# Designing a minibinder for glucose 1-dehydrogenase

The target is glucose 1-dehydrogenase from Novosphingobium.

Target sequence: MEPSPEIAARFSLEGKVAVVTGAASGLGREASRLLSEAGARVVLADVDTAGLEETAATLRQAGGNPVTVPTNVADRSDMEALADAAVRKCGRLDCWVNSAGVTLWAGVMEASSEEAERVVAINMMGTYWGCAAAGRVMKEQGGGGAIVNISSTAGDSPVPTLSVYGMTKAGVNQLTRVCAKEFGGFGVRVNAVVPGWIDTPINTSMYRDASGAVDPEMRGQVMEQMAALSPLGLTGEAVDIAMAVLYLASDASRFVTGETLRVSGGV

Starting binder: SDPEAQRQIYRALQEFSGLDNPASPFGLTASLMQPDDPDQGPSARRYLARLARENPELREALRRIAESASPELRARIEAVL

All structures and outcomes here are computed predictions, not laboratory measurements.

## Round 1: S43Y and Y47R

Q: The starting binder is the first template, the best design so far. What do S43Y and Y47R do in its third helix?

A: The modelled interaction gets much weaker. Ser43 hydrogen-bonds to the target's Glu110, Ser112 and Glu115, while Tyr47 lies against target Gly107, Glu110 and Thr161. The variant cannot be placed reliably, so crowding at position 43 is only a guess.

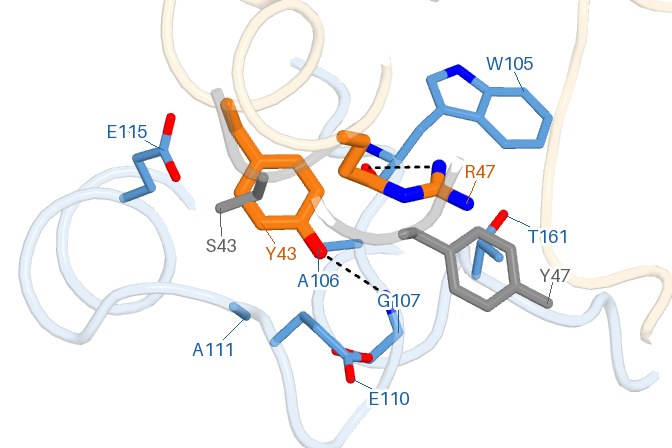
S43Y and Y47R near target Glu110, Glu115 and Thr161, with old side chains gray, new ones orange and target residues blue. The close-ups each come from a single predicted structure, whose polar contacts are dashed; the description keeps to bonds found in a majority of the models.

## Round 2: M33Y and S43Y

Q: What if S43Y comes with M33Y, in helix 2?

A: The predicted loss is large, again without a trustworthy placement. The template's Met33 rests against target Asp209. Both rounds share S43Y, suggesting that tyrosine fits poorly in serine's polar niche, though neither isolates it.

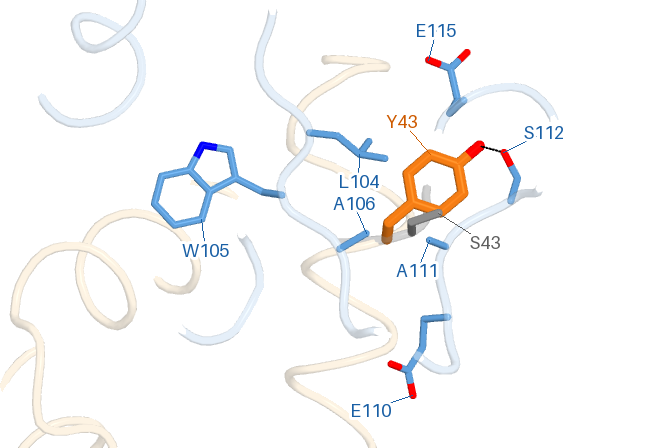
S43Y near target Glu110, Ser112 and Glu115.

## Round 3: F26N and Y47H

Q: How do F26N, in helix 2, and Y47H fare?

A: They come out far behind in the prediction, with the binding position uncertain. Phe26 nestles among the target's Met206, Met218, Val222 and Met226, a greasy patch that small, polar asparagine probably covers poorly. Replacing Tyr47 may also contribute.

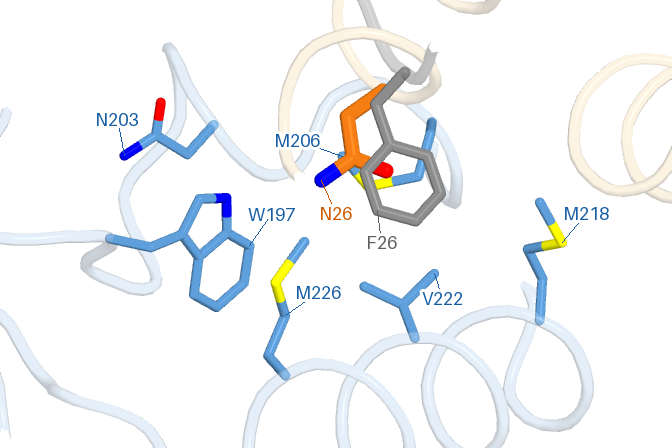
F26N among target Met206, Met218, Val222 and Met226.

## Round 4: Y10K and L19E

Q: What follows from Y10K in helix 1 and L19E in the next loop?

A: The pair is predicted to bind worse. Lys10 keeps tyrosine's contact with target Met218 but loses Gln221 and Gln225, and Glu19 gives up leucine's contact with target Pro160. Either charged residue may be a poor substitute for nonpolar surface.

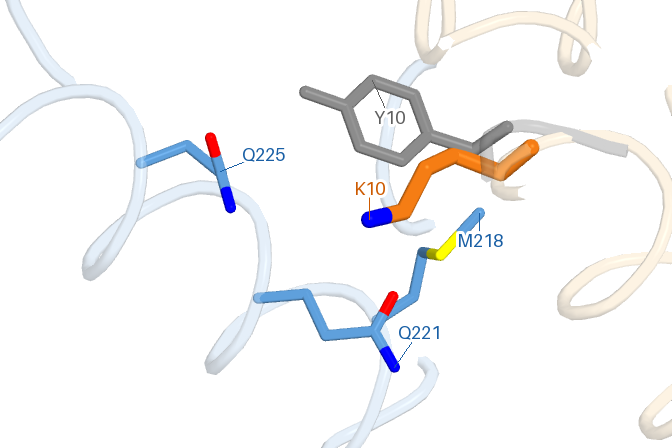
Y10K near target Met218, Gln221 and Gln225.

## Round 5: N21H

Q: What does N21H do in that loop?

A: The modelled interaction gets stronger, and His21 joins the template. Both side chains touch target Val159, and binder Ala23 loses target Trp197. The ring may offer a broader surface, but the contacts do not explain the gain.

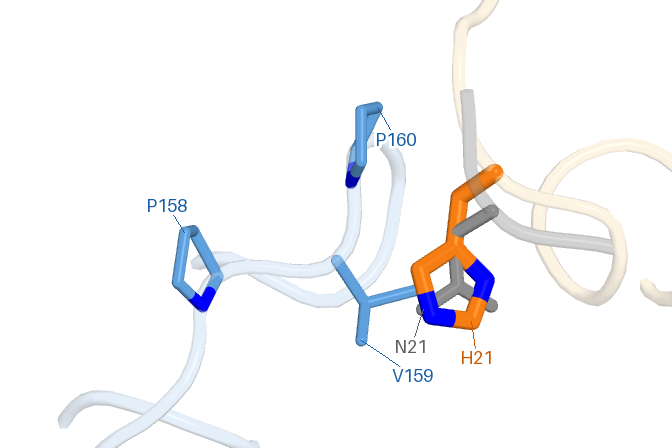
N21H beside target Pro158, Val159 and Pro160.

## Round 6: S24V and R50D

Q: How about S24V in helix 2 with R50D in helix 3?

A: This is expected to reduce affinity. Val24 stays against target Pro160 but lacks serine's hydrogen bond to its backbone. Asp50 replaces a salt bridge to target Glu110 with a like charge, probably repelling it, and loses target Met109.

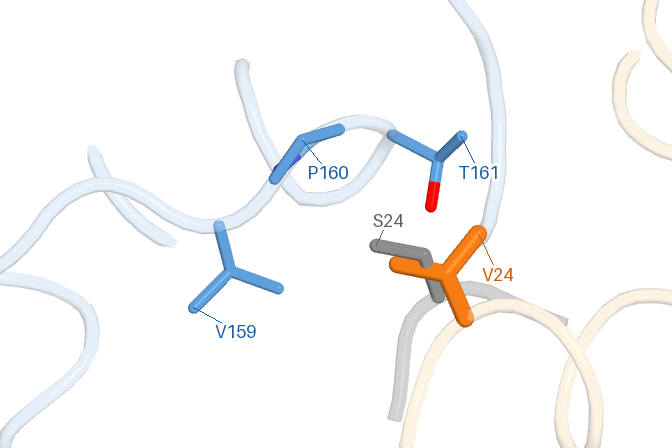
S24V beside target Val159, Pro160 and Thr161.

## Round 7: P3R and A44S

Q: What happens with P3R in helix 1 and A44S in helix 3?

A: The design is predicted to bind better and becomes the template. Pro3 only grazes target Asp215, whereas Arg3 lies against it, forms a salt bridge with target Asp209 and hydrogen-bonds to the target backbone at Val214. Ser44 turns a faint contact with target Trp105 into a hydrogen bond to its backbone. Either change could account for the gain.

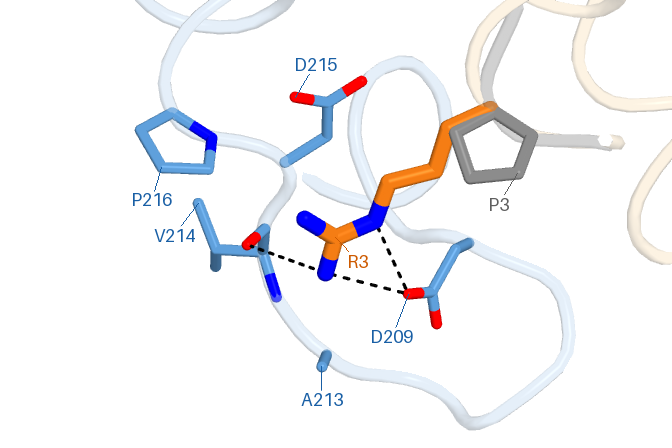
P3R near target Asp209, Val214 and Asp215.

## Round 8: Q6R and S24V

Q: Where does Q6R, in helix 1, lead when paired with S24V?

A: It leads to a predicted loss. Gln6 bonds to the target backbone at Met206 and Arg208; Arg6 bonds at Tyr207 and Arg208 and adds packing. As in round 6, the bond to target Pro160 disappears and binder Leu28 leaves target Thr161, making Val24 a plausible but unproven cause.

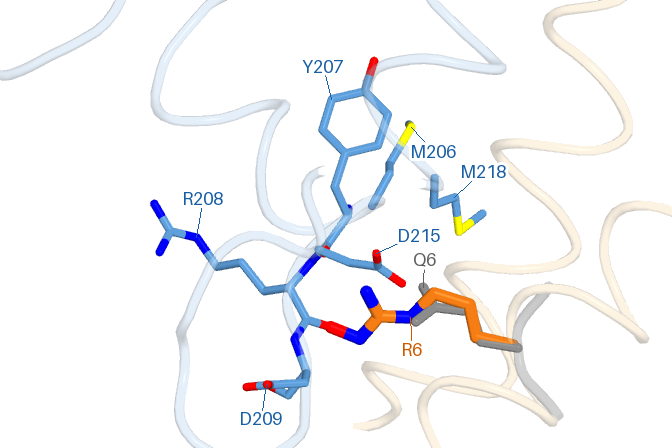
Q6R near target Met206, Tyr207 and Arg208.

## Round 9: Y10V and M33F

Q: What is the effect of Y10V with M33F?

A: Predicted binding is about unchanged, so the template stays. Val10 retains target Met218 without tyrosine's hydrogen bond to Gln225, while Phe33 meets target Ala210 more fully than methionine does. The changes may cancel, or each may matter little.

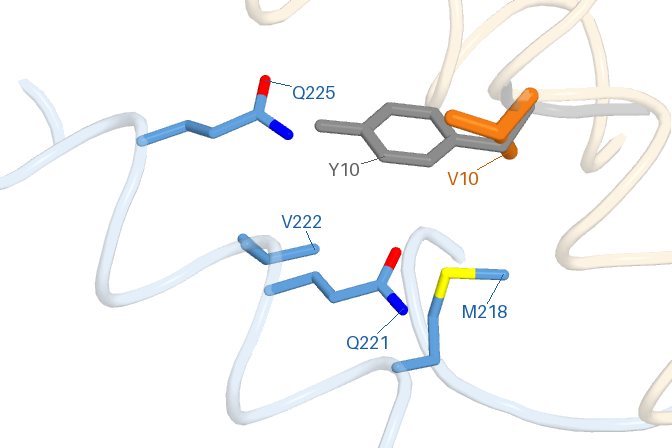
Y10V near target Met218 and Gln225.

## Round 10: F26Q and R50E

Q: How does the template respond to F26Q and R50E?

A: Its modelled interaction gets weaker. Of Phe26's target partners, Trp197, Met206, Val222 and Met226, glutamine keeps only Met206. Glu50 puts a negative charge beside target Glu110, where arginine forms a salt bridge. Both plausibly hurt.

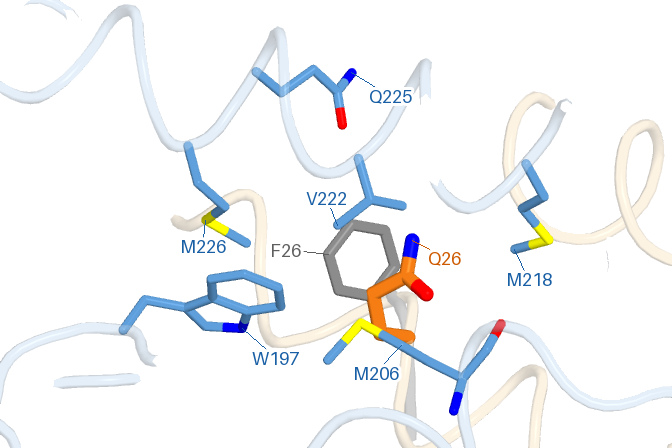
F26Q among target Trp197, Met206, Val222 and Met226.

## Round 11: P22F and Q34S

Q: What comes of P22F in helix 2 and Q34S in the following loop?

A: The variant comes out behind in the prediction. Phe22 keeps target Met226 and Leu229 and adds Trp197 and Gln225, but binder Phe26 loses Trp197. Ser34, probably too short, drops glutamine's hydrogen bonds to the target backbone at Ser205 and Arg208.

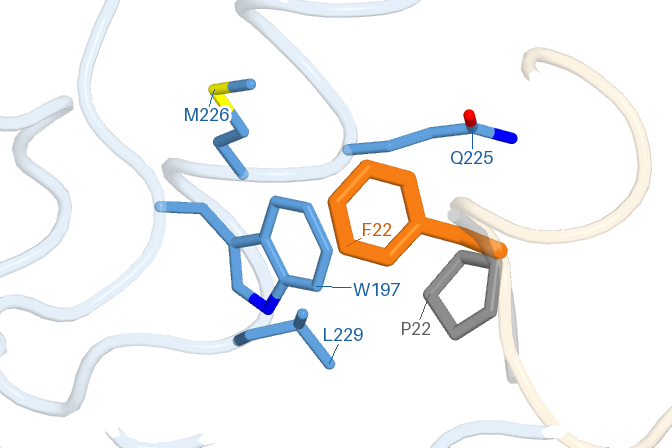
P22F near target Trp197, Gln225, Met226 and Leu229.

## Round 12: Y47K

Q: What does Y47K do alone?

A: It is expected to reduce affinity sharply. Lys47 still touches target Gly107 and Glu110, but both it and binder Leu28 lose target Thr161. The broad aromatic ring seems to matter more than a positive charge near Glu110, consistent with rounds 1 and 3.

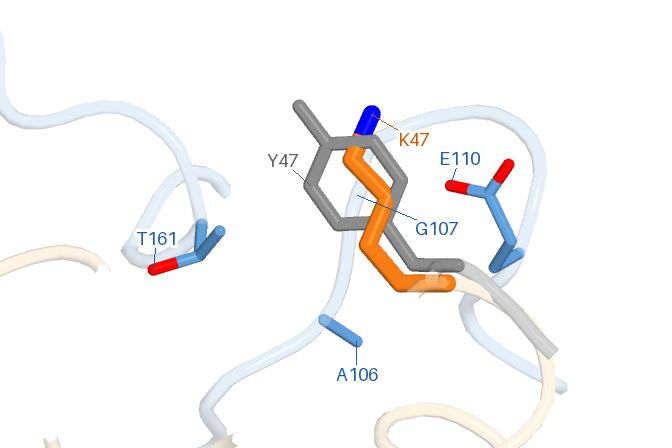
Y47K near target Gly107, Glu110 and Thr161.

## Round 13: S24P and G27A

Q: How do S24P and G27A play out in helix 2?

A: They bring a predicted gain, and both enter the template. Pro24 gives up serine's hydrogen bond but touches target Trp105 and Val159 as well as Pro160. Ala27 sets a methyl group against Trp105, which glycine hardly reaches. The bond is evidently dispensable here, perhaps because this pair supplies packing that Val24 does not.

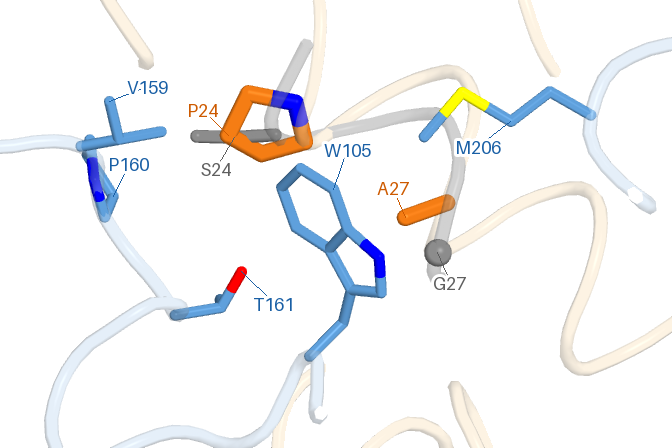
S24P and G27A near target Trp105, Val159 and Pro160.

## Round 14: R3G and P38D

Q: What about R3G with the loop change P38D?

A: The result is predicted to bind worse. Gly3 forfeits salt bridges to target Asp209 and Asp215, along with the bond to Val214. Binder position 38 only skims the target with either residue, so losing arginine is the likelier cause.

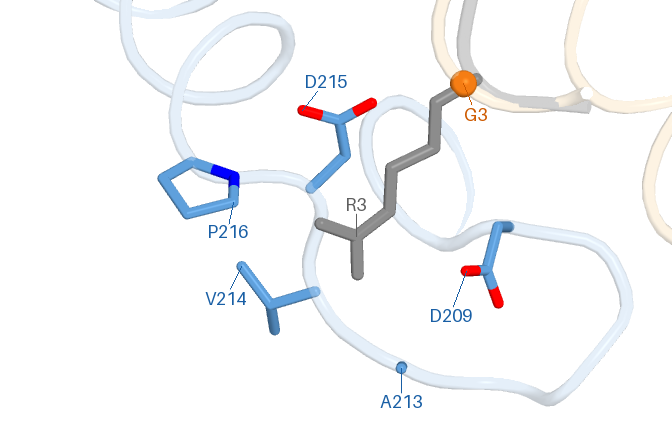
R3G near target Asp209, Val214 and Asp215.

## Round 15: F26Y and R50I

Q: Where do F26Y and R50I leave the design?

A: They leave it behind in the prediction. Tyr26 preserves most of phenylalanine's contacts and adds a hydrogen bond to target Gln225. Ile50 touches target Glu110 but loses the salt bridge and Met109. That may be the main cost, although the new hydroxyl is not tested separately.

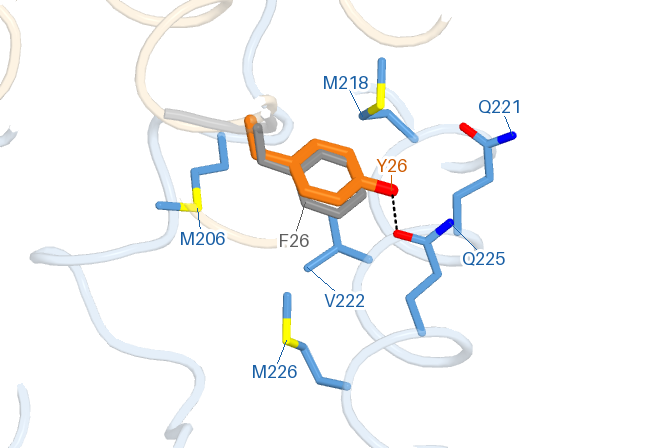
F26Y among target Met206, Val222, Gln225 and Met226.

## Round 16: Y10V and P25S

Q: What happens when Y10V comes with P25S, in helix 2?

A: The pair is expected to enhance affinity and is kept. Val10 settles against target Met218, which this template's Tyr10 only brushes. Neither Pro25 nor Ser25 holds a target contact. Since Y10V brings no gain alongside M33F, the newer template or a relaxed helix 2 may matter; the contacts cannot decide.

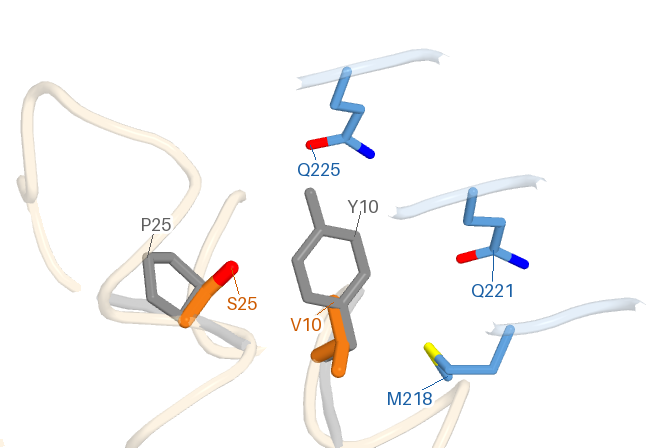
Y10V and P25S, with target Met218, Gln221 and Gln225.

## The design with P3R, Y10V, N21H, S24P, P25S, G27A and A44S

The round 16 design is the best overall, with a confidently modelled interface, and is predicted to bind far better than the start.

Final binder: SDREAQRQIVRALQEFSGLDHPAPSFALTASLMQPDDPDQGPSSRRYLARLARENPELREALRRIAESASPELRARIEAVL

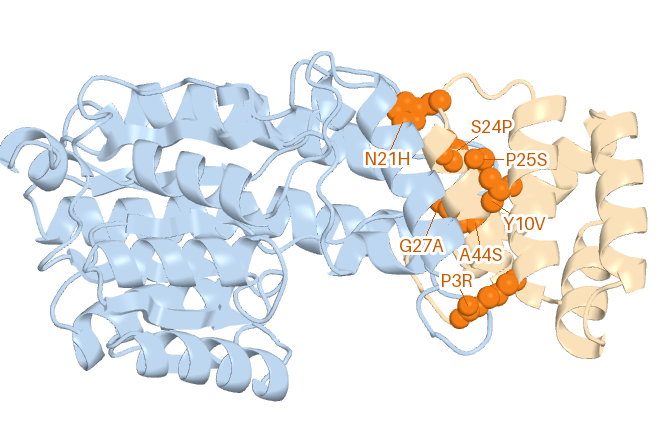
The final complex, with the target pale blue, the binder pale orange and side chains that differ from the start as orange spheres.

Q: What does this target want from a binder?

A: The predictions favor nonpolar packing supported by well-placed arginines. The clearest case is binder Tyr47, whose ring spans target Gly107, Glu110 and Thr161. His21, beside target Val159, is the only gain from a single change.

The remaining preferences are inferred from paired changes. They include a hydrophobic ring at binder position 26 for the target's methionine-rich patch, and compact Pro24 and Ala27 against target Trp105. Arg3 suits target Asp209 and Asp215, and Arg50 suits target Glu110. Small hydroxyl side chains at binder positions 43 and 44 bond to target Glu115 and the Trp105 backbone.

The predictions disfavor binders with tyrosine at 43, a basic residue at 47, a polar amide at 26, valine at 24, glycine at 3, or an acid or isoleucine at 50.